A glutamate on a helix, next to a hydrophobic patch of leucine, alanine and phenylalanine, is the most distinctive residue of this site. The target is a bacterial HTH rpiR-type domain-containing protein, and the binder is a 69-residue minibinder. Every structure and binding outcome here is predicted by computation, and none is measured.

Target sequence: MNKNQYYKRLILQNQIDDCRRVIDNSTNGRKTILLDTKQKEMFFELGTLFTAFLTKQDDKTHVKDLAKILSIPNATISRLFFEKDYLGFNKKKVLDALDSIERVSDKKFATLEEAQEKEVVC

Starting binder: SESEYIDRALSRFLDELNRVDVSDEEAVARIHEAMRRLYRLAGELEFSDEQAKNFYLIYRAYKRRIRGL

Predicted starting complex, target first:
Amino acid sequence: MNKNQYYKRLILQNQIDDCRRVIDNSTNGRKTILLDTKQKEMFFELGTLFTAFLTKQDDKTHVKDLAKILSIPNATISRLFFEKDYLGFNKKKVLDALDSIERVSDKKFATLEEAQEKEVVC
Amino acid sequence: SESEYIDRALSRFLDELNRVDVSDEEAVARIHEAMRRLYRLAGELEFSDEQAKNFYLIYRAYKRRIRGL
């Protein structure tokens, strides 16, 4: 098992879980949530982590690329991860986005594990 | 070397984290930006297993100090 990829995936999972917990901890019975600045920063950080996990490039990944990979509308990705002043969200839409990020990240991790298992090791 | 650069980047961030005044909003914002730079660095460079473990431990320390987790 390659600990390098395991720890990177673990960090990403922790951030997904923390973001999911923000939504789950909203007990107001409403379908929407208004994130405070601290909570919004967590989602901004998740976007950075996820982008870095998917690509080796440090250049800005465009919203269109993430939207295509995740099968999520551009506006949802942009508002959640790239527009710090956009704070109001439908809870189910956010949870669905987090589920999609998790699913894509699991698929990418499995691919990376397979590639590294084929490395020559004496 | 690249490995030495990674070690210095991780150590430097941890030092900054341990010294930050969490009541100073501008200082905390700089820590957030520094943490995002570490996220990007981990995507660009190949961390050793030990460096990746250290990165994870630094991430946990960051969560506890900055987000109260």

The glutamate is the target's Glu45, which lies under the binder's second helix together with Glu41, Thr48 and Leu49. The binder's third helix runs along another helical stretch of the target, from Lys3 to Asp18. Each mutant is compared with the template, meaning the best design so far, which at first is the starting binder.

As a result of Y39K, predicted affinity decreases sharply. The binder's Tyr39, on the second helix, hydrogen-bonds to the target's Glu45 and rests against Thr48 and Leu49. Lysine could in principle pair with the glutamate, but the mutant has no reliable docked position. A charged tip is probably a poor fit for this partly hydrophobic spot.

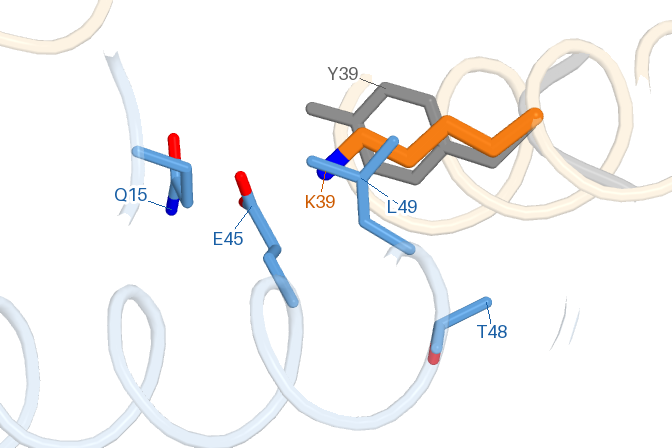
Y39K laid onto the template's pose near target Gln15, Glu45, Thr48 and Leu49, with the old side chain gray, the new one orange and target residues blue. Only one of the repeated predictions is pictured each time, with dashes for its possible hydrogen bonds; only those that persist from model to model count as bonds in the text.

For Y56R, the takeaway is that modelled binding deteriorates badly. Tyr56, on the binder's third helix, covers the target's Tyr7, Leu10 and Ile11. With arginine there, the prediction settles on no convincing complex, likely because a charged side chain replaces a ring on a nonpolar surface.

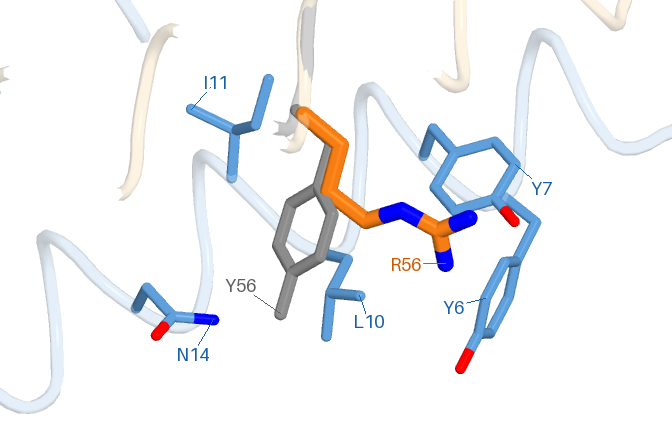
Y56R laid onto the template's pose near target Tyr6, Tyr7, Leu10, Ile11 and Asn14.

The binder takes the mutation A52H, and the predicted outcome is a steep decline. Ala52, on the third helix, sits against the target's Asn4 and Tyr7. Histidine hydrogen-bonds to Asn4 and reaches Lys8, but it leaves Tyr7 and the binder shifts. The space seems too tight for a ring, whatever bond it adds.

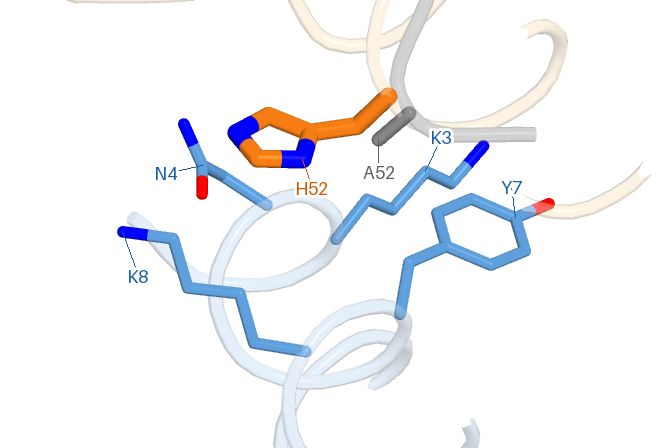
A52H beside target Lys3, Asn4, Tyr7 and Lys8.

With K63S, expected affinity drops a long way. Lys63, late in the binder's third helix, forms a salt bridge with the target's Asp18, which the short, neutral serine hardly reaches. New contacts with the target's Lys3 and Asn4 appear elsewhere, but they apparently cannot replace the charge pair.

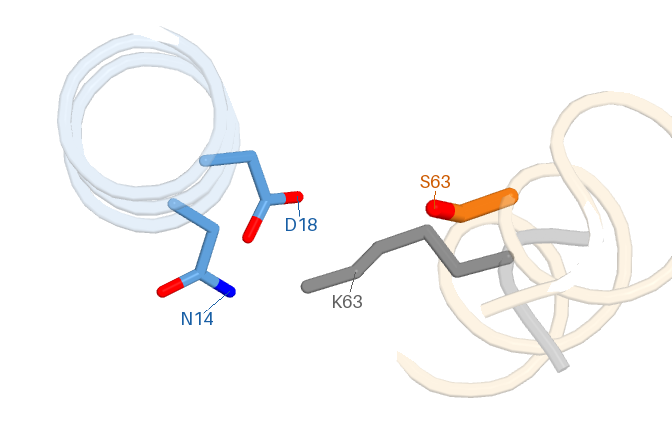
K63S beside target Asn14 and Asp18.

The takeaway for H32F is that predicted binding improves. His32, on the binder's second helix, touches the target's Glu41 and hydrogen-bonds to Glu45, whereas phenylalanine lies against Glu45 and Thr48. Further along, the binder's Tyr39 gains the target's Lys8 and Phe53, and Arg40 meets the target's Ala52. Better nonpolar packing may outweigh the lost hydrogen bond. This mutant becomes the template.

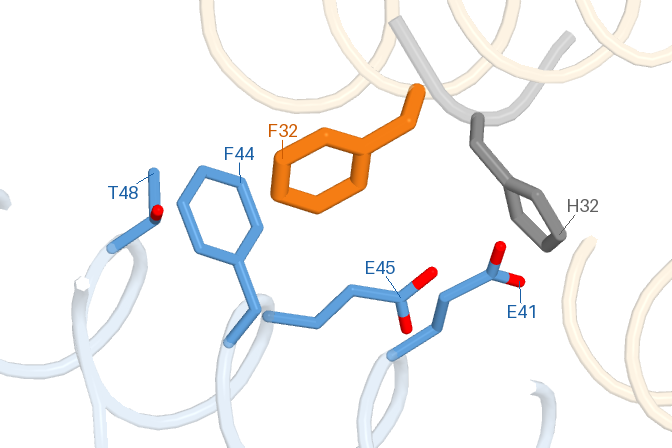
H32F beside target Glu41, Phe44, Glu45 and Thr48.

Next comes Y39L, and the outcome for computed binding is essentially no change. In this template the binder's Tyr39 contacts the target's Lys8, Ile11, Leu49, Ala52 and Phe53. Leucine keeps Leu49 and touches Glu45, while the binder's Arg36 forms a salt bridge with the target's Glu41. Taken with the lysine result, this suggests that hydrophobic bulk matters more here than the hydroxyl. The template keeps tyrosine.

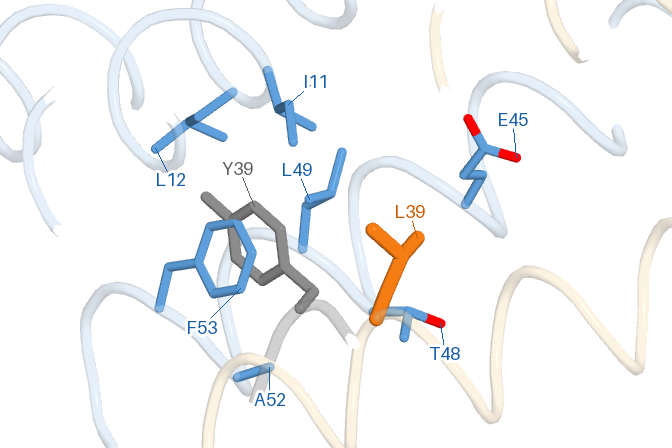
Y39L beside target Ile11, Leu12, Glu45, Thr48, Leu49, Ala52 and Phe53.

As a result of E46D, predicted affinity holds. Glu46, in the loop between the binder's second and third helices, only grazes the target's Asn4. Aspartate hydrogen-bonds to the target's Asn2, but the neighbouring Phe47 loses its backbone bond to Asn4. The exchange looks roughly even and is not carried forward.

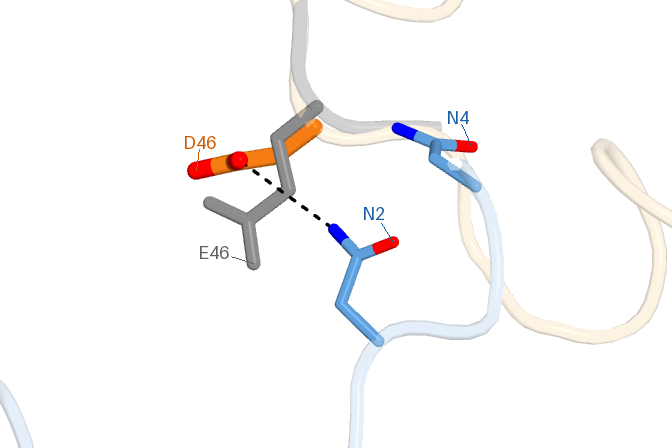
E46D beside target Asn2 and Asn4.

For A42P, modelled binding deteriorates severely. Ala42, near the end of the binder's second helix, touches the target's Lys8 and bonds to Asn4 through its backbone. Proline moves that bond to Lys8 and reaches Phe53, while the binder's Phe32 comes off Glu45 and Thr48. Proline has no amide hydrogen and restricts the backbone, so a distorted helix is a plausible cause.

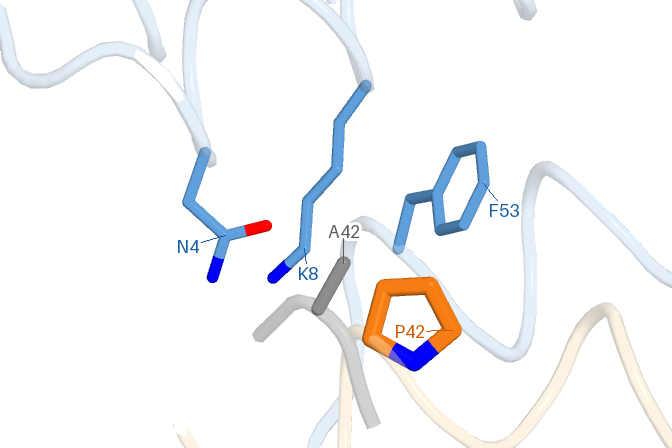
A42P beside target Asn4, Lys8 and Phe53.

Two mutations are made together, F32L+Y59P, and the predicted outcome is a large decline. The binder's Phe32 lies on the target's Glu45 and Thr48, while Tyr59 covers Ile11 and hydrogen-bonds to Asn14 and Gln15. The mutant finds no dependable binding mode. A proline in the middle of the third helix is the likelier culprit, but neither mutation is tested alone.

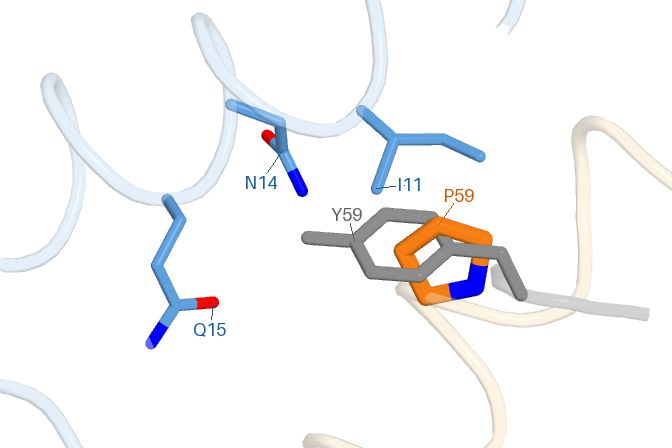
Y59P, from the double mutant, near target Ile11, Asn14 and Gln15.

With A42Y+R67Y, expected affinity increases. At binder position 42, tyrosine extends over the target's Asn4 and Lys8 and hydrogen-bonds to both. At the end of the third helix, Arg67 gives up salt bridges to the target's Glu41 and Glu45, and its replacement lies along Lys38 and Met42 while hydrogen-bonding to Glu45. The binder also shifts, and its Tyr39 regains a bond to Glu45. Rings that both cover surface and form hydrogen bonds may suit these mixed patches, though the gain cannot be assigned to either one. Both enter the template.

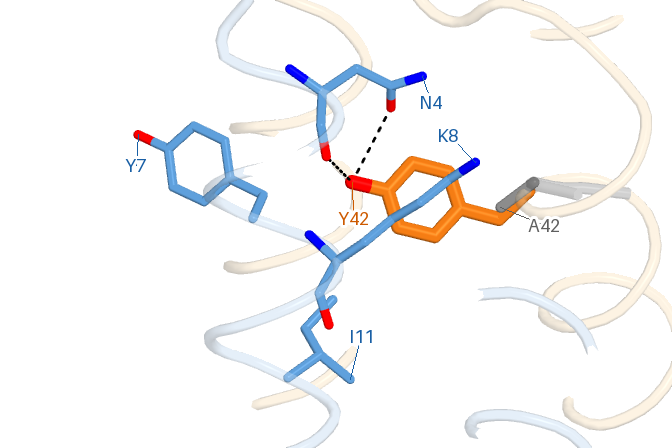
A42Y near target Asn4, Tyr7, Lys8 and Ile11, with the old binder laid onto the new pose.

The takeaway for Y67I is that predicted binding deteriorates. Isoleucine keeps the tyrosine's contact with the target's Met42 but loses Lys38 and the hydrogen bond to Glu45. The binder's Tyr59 also loses its bond to the target's Gln15 backbone. A short side chain branched close to the backbone may lack the reach or shape for this spot.

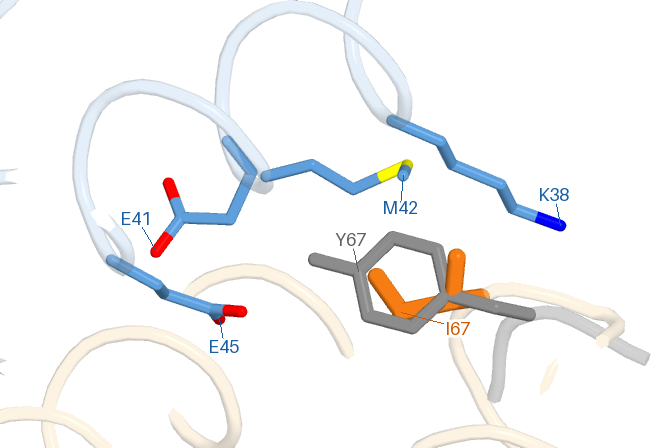
Y67I beside target Lys38, Glu41, Met42 and Glu45.

The binder takes F55M, and the outcome for modelled binding is an improvement. Phe55, on the third helix, presses on the target's Ile11, which methionine only brushes, so the local contact does not explain the gain. Elsewhere, the binder's Tyr42 reaches the target's Phe53, and Arg36 and Arg40 settle on Thr48, though some hydrogen bonds near the target's N-terminus go. Removing the ring may let the second helix seat better. Met55 joins the template.

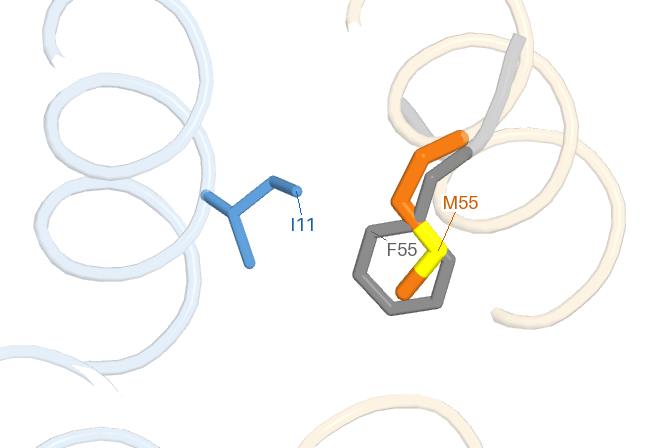
F55M beside target Ile11.

As a result of D49E+K53I, computed affinity holds. Both positions lie early in the binder's third helix. Glutamate touches the target's Lys3 as aspartate does, and isoleucine takes over the lysine's contact with Tyr7. That contact apparently needs only a hydrocarbon surface, which either side chain offers. Neither mutation is kept.

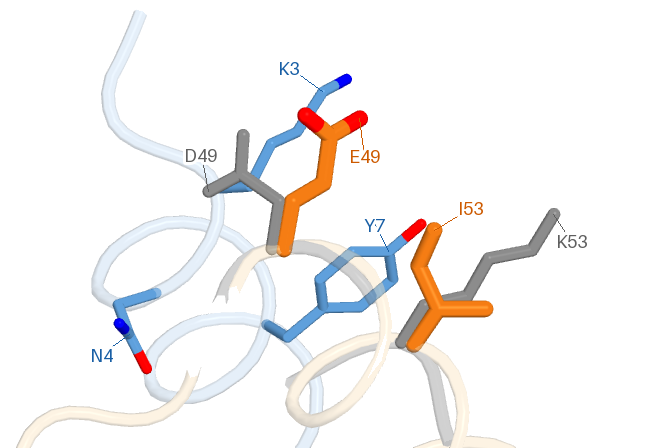
D49E+K53I beside target Lys3, Asn4 and Tyr7.

For Y67L, predicted binding holds steady. Leucine stays on the target's Lys38 but gives up Met42 and the bond to Glu45, while the binder's Lys63 gains a hydrogen bond to the target's Asn14. The tyrosine hydroxyl therefore seems dispensable. Unlike isoleucine, leucine retains Lys38 and fits a helix easily, which may explain the difference, although the two are tested on different templates. Tyr67 stays.

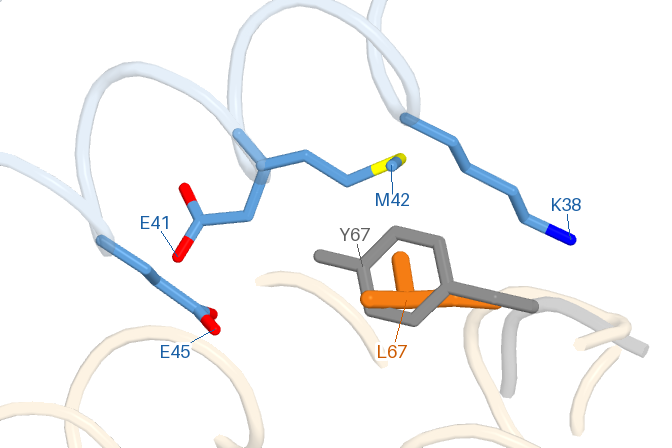
Y67L beside target Lys38, Glu41, Met42 and Glu45.

The binder takes M55S, and the expected outcome is no real change. Serine, like methionine, makes only glancing contact with the target's Ile11. The binder's Arg60 gains a hydrogen bond to the target's Asn14, while Tyr56 slips off Ile11. This fits the idea that the earlier gain at position 55 comes from removing the ring and owes little to methionine itself. The template keeps Met55.

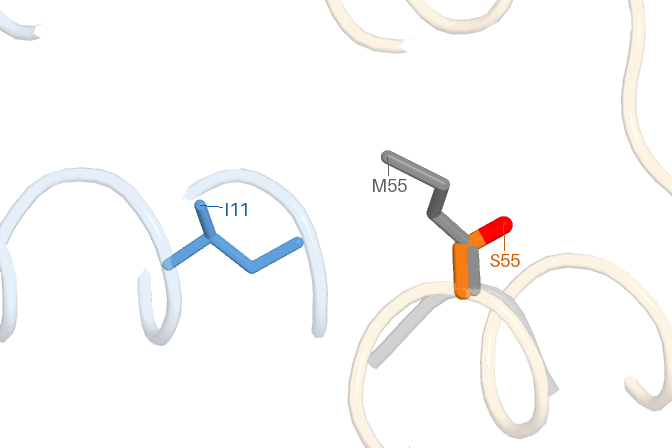
M55S beside target Ile11.

With D49E alone, predicted affinity stays about level. Either acid at this binder position rests against the target's Lys3, and the extra methylene adds no new interaction. The binder's Arg40 loses touch with the target's Thr48 at no evident cost. The template is unchanged.

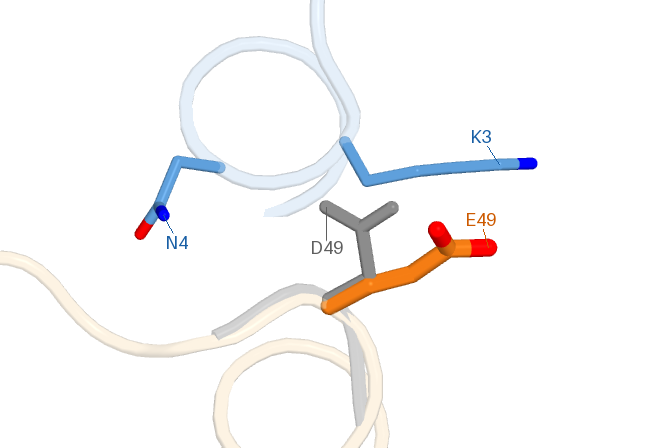
D49E beside target Lys3 and Asn4.

The best design overall carries H32F+A42Y+F55M+R67Y. It is predicted to bind far better than the starting binder, and its interface is modelled with confidence.

Final binder: SESEYIDRALSRFLDELNRVDVSDEEAVARIFEAMRRLYRLYGELEFSDEQAKNMYLIYRAYKRRIYGL

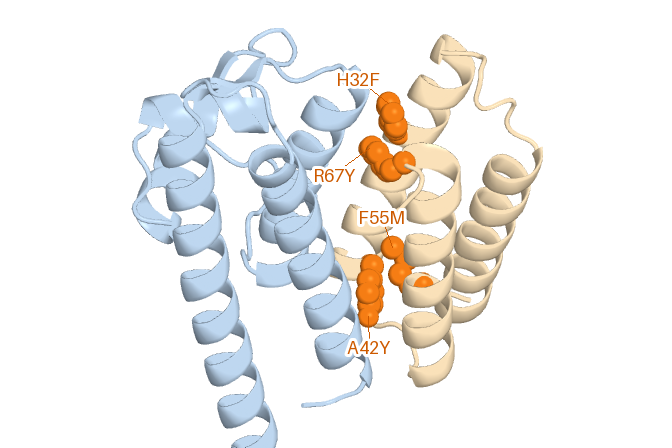
The whole final complex, with the target pale blue, the binder pale orange and the side chains that differ from the start as orange spheres.

Against this target, the predictions favor hydrophobic side chains at the centre of the interface. Binder position 39 takes tyrosine or leucine against the target's Glu45 and Leu49, and position 56 does well with an aromatic ring over Tyr7, Leu10 and Ile11. Tyr59 covers the target's Ile11 and bonds to Asn14 and Gln15, though it is never mutated alone. Position 63 appears to need a long, positive side chain for the target's Asp18.

Around that core, the predictions prefer phenylalanine to histidine at binder position 32, and they favor tyrosines at 42 and 67 as a pair, with leucine an acceptable substitute at 67. Position 52 is best kept small, and methionine or serine serves at 55. Positions 46, 49 and 53 tolerate the substitutions tried. The choices they argue against are positive charge at 39 or 56, a ring at 52, phenylalanine at 55, a short neutral residue at 63, isoleucine at 67 and proline in the helices that face the target.